Nanobody design against an Arcanobacterium DUF7455 domain-containing protein

Target sequence: MNEKHEEFLESSNQDTYKLTTLDRCDACGAQAYVRAQMPFGVLLFCAHHAKKYQEKISQLATSVLDETYRIQA

Starting nanobody, numbered sequentially along the chain: QVQLVESGGGLVQAGGSLRLSCAASGFTVRRNTMRWYRQAPGKEREWVAAIEDDGGPTYYADSVKGRFTISRDNAKNTVYLQMNSLKPEDTAVYYCNVLRLYGDEDPGVYWGQGTQVTVSA

Predicted complex (target, then binder):
């Protein structure tokens, strides 16, 4: 993820989400709501797998974009 | 030292079947999430299927659900993708991939070289 013109804080509201329905969880293929920047590359997770792997994401990720607030009914 | 080698691709008629293999070395498929991706000419790489390390839940993209089956043989350290009812839209290079997140020396995402699958109408 390049930090220039696409900073993760540039759009903090719901109308300008960075993750779309084309972004799929790397574990299960469901819609991704979390993007983790790892030293070895970017990983995408649905809410379930982001929670399952939260400790490892916390240990390894250099940054995390978390849009799971979008899943509220 | 992590290596993934795909095989089993080829040319097949629509409606036919192929079985892809992914032979792994330098790690065990049992302990890691193994995945298949594909990339058609001019398109982005697309996730196809995954098999987790925690007792074997499997997952599939909607476009292949019911037609493709991911499995593994821990004794051979190999992952398979059985592809049935193939369509021209399944034409792509298929890649095996491992997600290593556990406390091994080299956590990361590792890719094979890919194997070409071509489905003729």
């Amino acid at each position: 993820m390049n930090e220039k013109h696409e900073e993760f804080l540039e759009s903090s509201n719901q109308d300008t989400y960075k993750l779309t329905t084309l972004d799929r969880c790397d574990a299960c293929g469901a819609q991704a709501y979390v993007r983790a920047q790892m030293p070895f590359g970017v990983l995408l997770f649905c809410a379930h797998h982001a929670k399952k792997y939260q400790e490892k994401i916390s240990q390894l990720a250099t940054s995390v974009l978390d849009e799971t607030y979008r899943i509220q009914a | 030292q992590v290596q993934l080698v795909e095989s089993g691709g080829g040319l097949v008629q629509a409606g036919g079947s192929l079985r892809l293999s992914c032979a792994a070395s330098g790690f065990t498929v049992r302990r890691n999430t193994m995945r298949w991706y594909r990339q058609a000419p001019g398109k982005e790489r697309e996730w196809v299927a995954a098999i987790e390390d925690d007792g074997g839940p499997t997952y599939y993209a909607d476009s292949v659900k019911g037609r493709f089956t991911i499995s593994r043989d821990n004794a051979k350290n190999t992952v398979y993708l059985q592809m049935n009812s193939l369509k021209p839209e399944d034409t792509a290079v298929y890649y095996c991939n491992v997600l290593r997140l556990y406390g091994d020396e080299d956590p990361g995402v590792y890719w094979g070289q890919g194997t070409q699958v071509t489905v003729s109408a």

All structures and binding effects here are computed estimates that only experiments could confirm.

G55→D, in the binder's CDR2, was predicted to strengthen binding. The starting nanobody had no reliable pose, and D55 made no lasting contact with the target, so the contacts did not explain the gain. This design became the reference against which the next was compared.

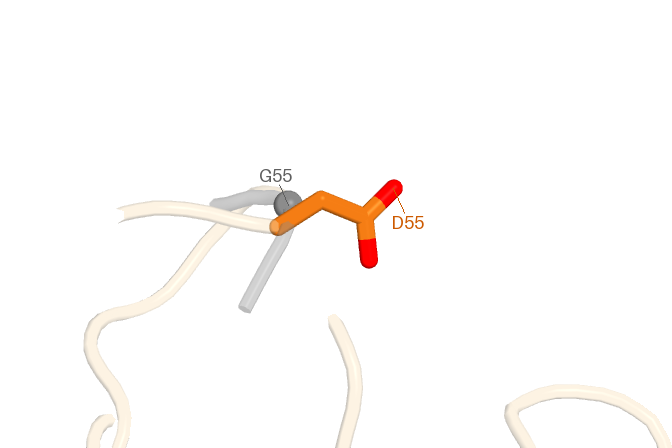
G55→D, with no target residue close enough to draw; close-ups show old side chains gray, new ones orange and target residues blue. Dashes in these pictures mark polar contacts in a single prediction; only those that persist from model to model count as bonds in the text.

E52→A/D53→E/G108→M, applied to the reference, yielded a much looser predicted binder with no dependable pose. In CDR2, E52 had hydrogen-bonded to target H49 and D53 to target Y53, and both had salt-bridged to target K52. G108 in CDR3 had only grazed target F40. Losing the acid at 52 was a plausible cause, though not isolated.

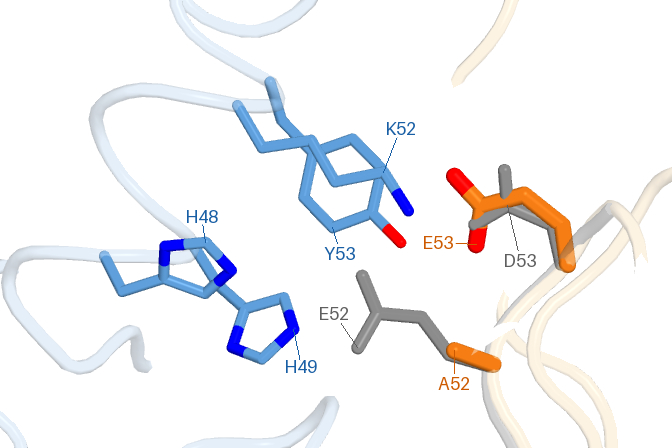
E52→A/D53→E overlaid on the reference pose, with target H49, K52 and Y53.

For R35→K/E52→L/D53→L, the computed verdict was strongly destabilizing, and the binder found no settled pose. R35 in CDR1 had formed a salt bridge and a backbone hydrogen bond with target D26. Lysine kept that positive charge, but neither leucine could pair with target K52.

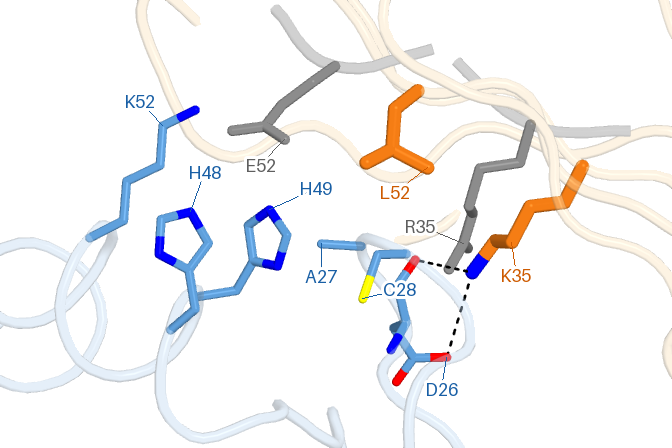
R35→K/E52→L, with target D26, H49 and K52.

In mutant R35→I/Y102→E, predicted binding was greatly enhanced. I35 gave up the salt bridge and only brushed target D26. In CDR3, E102 still lay against target Y53, as the tyrosine had, and added a hydrogen bond to it. Binder W47, L99 and V109 gained packing on target D26, Y53 and L43, respectively. An acid probably suited the nearby target lysines, but neither change could be credited alone. Both were carried forward.

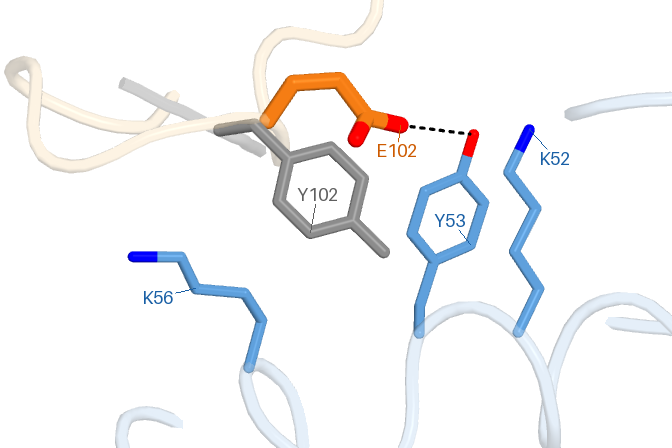
Y102→E, with target K52, Y53 and K56.

The E52→D/D53→S/P107→V variant gained predicted affinity. The shorter D52 kept the hydrogen bond to target H49 and the salt bridge to target K52, while S53 hydrogen-bonded to that lysine in place of a salt bridge. In CDR3, V107 sat against target F40 and K56, where proline had met F40 and L60.

Binder T33 gained packing on target A27 and L101 on target F40, and D104 formed a salt bridge with target K56. Binder W47 and L99 lost some packing. The gain belonged to the three changes together, and this became the reference.

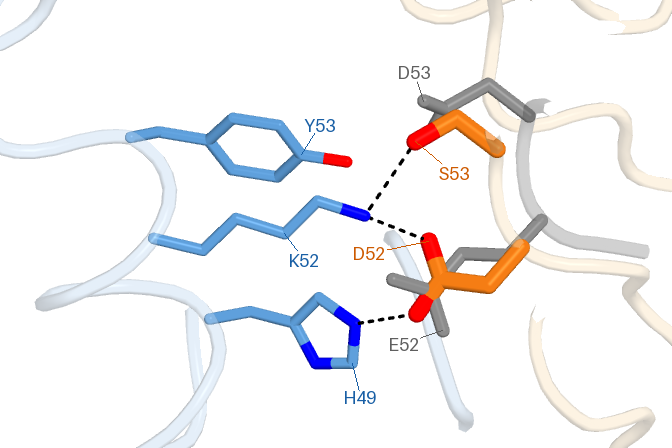
E52→D/D53→S, with target H49, K52 and Y53.

The V109→S variant's modelled binding fell far below the reference's, with no trustworthy pose. V109 in CDR3 had rested on target F40 and L43. A small, polar serine was presumably a poor cover for this hydrophobic patch.

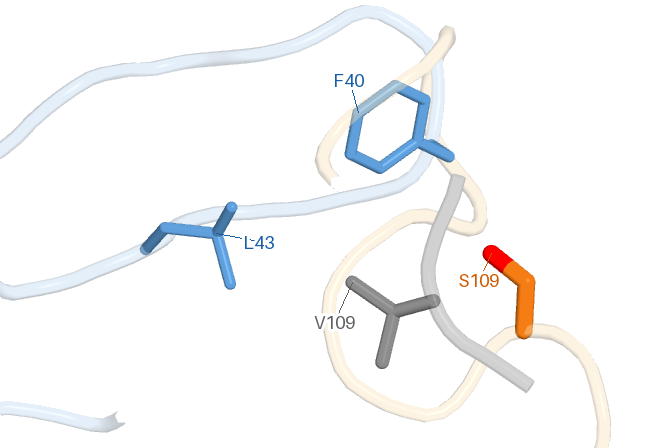
V109→S overlaid on the reference pose, with target F40 and L43.

P57→T, in CDR2, was predicted to weaken binding. Neither residue touched the target consistently, and binder L99 actually gained packing on target L43, so the contacts offered no explanation. Proline may have helped hold the loop's shape.

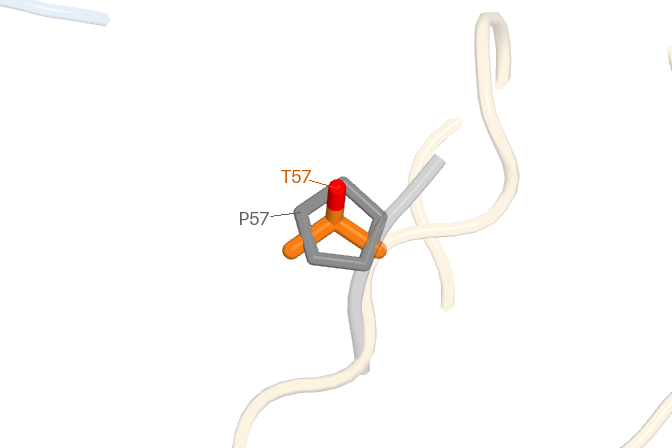
P57→T, with no target residue close enough to draw.

Applying S53→D/E102→K yielded a looser predicted binder. In the reference, E102 had a salt bridge to target K52. K102 lost it while still packing on target Y53, and D53 made its own bridge to the same lysine. Binder V107 also lost contact with target K56.

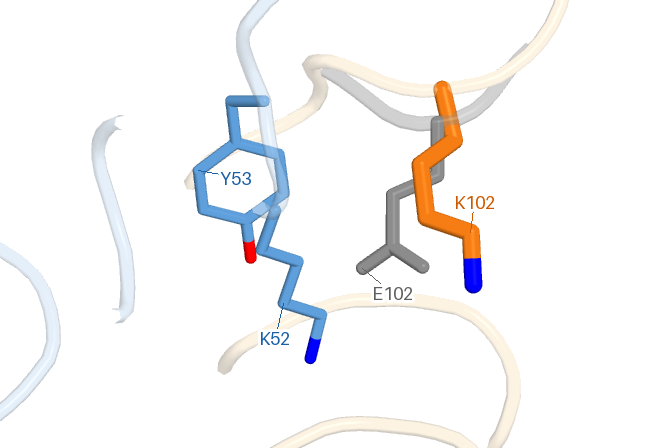
E102→K, with target K52 and Y53.

The change T33→F, in CDR1, was computed to be strongly destabilizing and left the pose unresolved. T33 had fitted against target A27 and hydrogen-bonded to target Y53. Phenylalanine lacked the hydroxyl and was probably too bulky for the space.

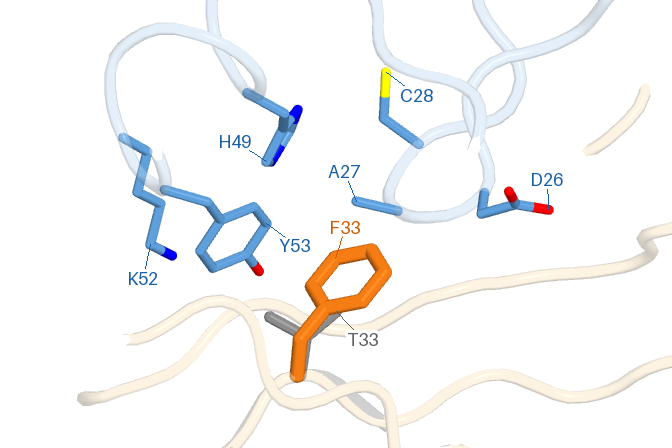
T33→F overlaid on the reference pose, with target A27, H49 and Y53.

With E102→K alone, predicted binding was sharply diminished and no reliable pose remained. The charge reversal replaced a partner of target K52 with a residue likely to repel it. The same change had cost less alongside S53→D, suggesting that a second acid near the lysine partly compensated.

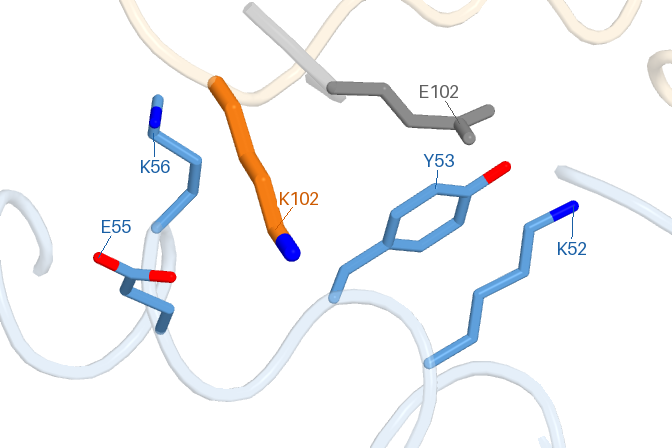
E102→K overlaid on the reference pose, with target K52, Y53 and K56.

The S53→D/V109→S variant lost predicted affinity. S109 still touched target F40 but not L43, which binder L99 picked up. D53 salt-bridged to target K52, while E102 lost its bridge there. The loss was milder than with V109→S alone, so D53 again appeared to cushion a costly change.

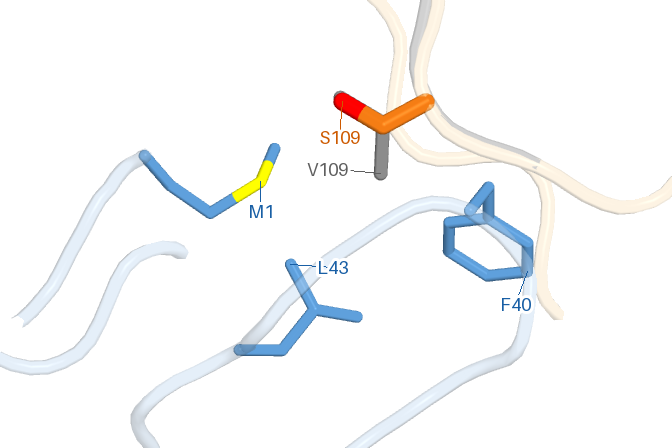
V109→S, with target F40 and L43.

The D52→I variant badly underperformed the reference in predicted binding and had no settled pose. Isoleucine could supply neither the hydrogen bond to target H49 nor the salt bridge to target K52. This single change supported the idea that losing the acid at 52 had also hurt the earlier alanine and leucine designs.

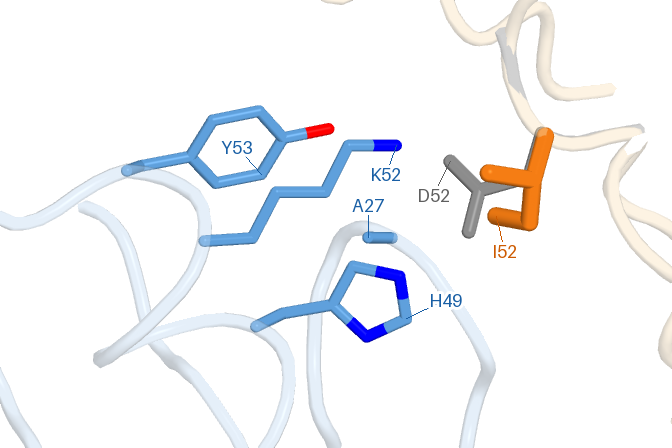
D52→I overlaid on the reference pose, with target H49, K52 and Y53.

I35→K/A50→V/G108→P was predicted to weaken binding greatly, leaving no dependable pose. The original residues had made only glancing contacts: I35 with target D26 and A27, A50 in CDR2 with target A27, and G108 with target F40. Crowding or a constrained CDR3 backbone could have been responsible, but the changes were not separated.

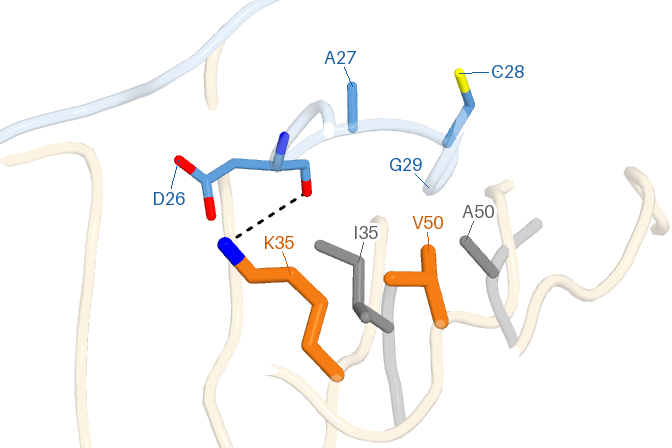
I35→K/A50→V, with target D26, A27 and C28.

P57→T/V109→S, made together, yielded a much looser predicted binder. T57 stayed clear of the target, and S109 kept target F40 but lost L43. Binder S53 lost its hydrogen bond to target K52, Y59 its packing on target H49, and L101 its packing on target F40. Each change had also been unfavorable alone.

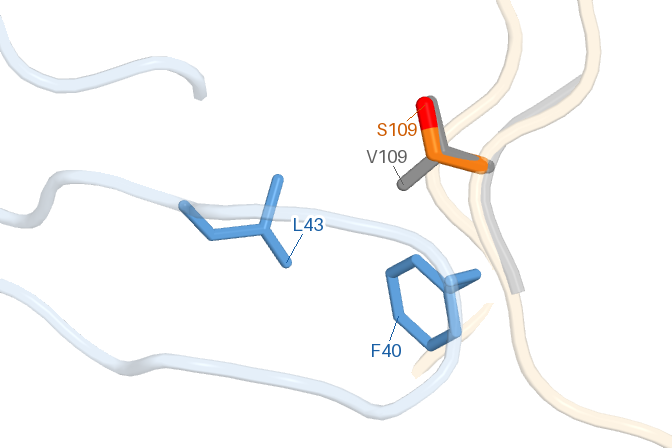
V109→S, with target F40 and L43.

For D52→T, the computed verdict was strongly destabilizing, with no credible pose. Threonine was near aspartate in size and could hydrogen-bond, but could not form the salt bridge to target K52. Polarity without negative charge was apparently not enough.

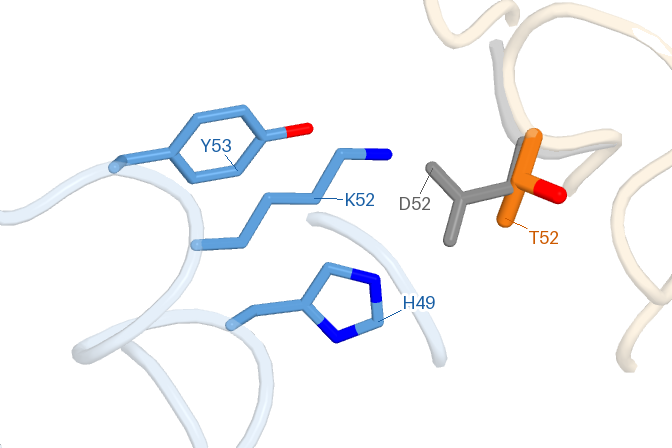
D52→T overlaid on the reference pose, with target H49, K52 and Y53.

In mutant T33→E/I35→T/L99→T, predicted binding was greatly diminished. E33 stayed against target A27 but lost the hydrogen bond to target Y53, and T35 only skimmed target D26. In CDR3, T99 traded leucine's packing on target A27 for contact with target L43 and a hydrogen bond to target K4. Binder L101 shifted from target F40 to K56, and E102 lost both target K52 and Y53. The new contacts apparently did not make up for this disturbance of CDR3.

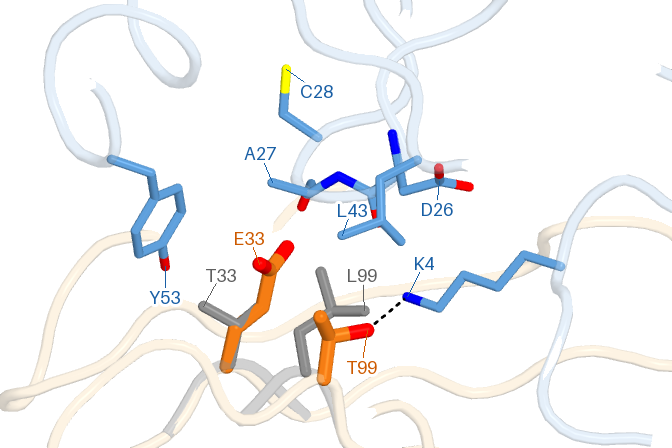
T33→E/L99→T, with the old binder overlaid on the new pose and target K4, A27, L43 and Y53.

The best design overall was the reference reached with E52→D/D53→S/P107→V, which also carried G55→D and R35→I/Y102→E. It had a confidently modelled interface and far better predicted binding than the start.

Final sequence: QVQLVESGGGLVQAGGSLRLSCAASGFTVRRNTMIWYRQAPGKEREWVAAIDSDDGPTYYADSVKGRFTISRDNAKNTVYLQMNSLKPEDTAVYYCNVLRLEGDEDVGVYWGQGTQVTVSA

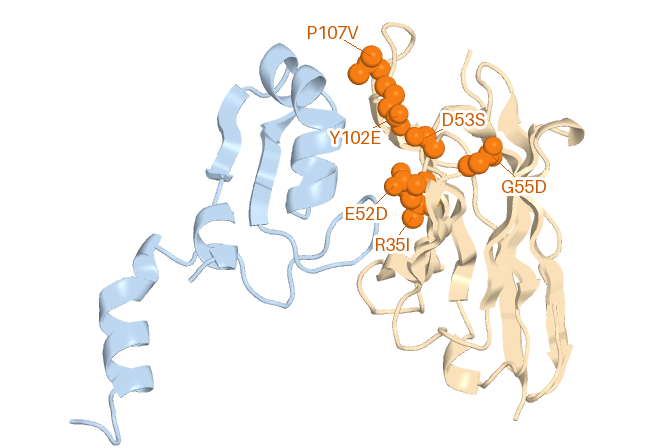
The final complex, with the target pale blue, the binder pale orange and side chains that differ from the start as orange spheres.

Against the target helix bearing H49, K52, Y53 and K56, the predictions favored acidic side chains. Binder position 52 worked with aspartate or glutamate, E102 also paired with target K52, and D104 paired with target K56. Position 53 accommodated serine or aspartate, both able to engage target K52.

On the patch formed by target F40, L43 and F45, they favored hydrophobic CDR3 residues: L101, V107 and V109. Along the target's D26 to G29 loop, they favored a small hydroxyl side chain at binder position 33, with L99, W47 and Y59 providing packing and framework Y37 a hydrogen bond. A salt bridge from binder position 35 proved dispensable, and D55 and P57 were favored despite making no lasting contact.

The models argued against an uncharged residue at binder position 52, lysine at 102, a bulky aromatic at 33, serine at 109 and threonine at 57.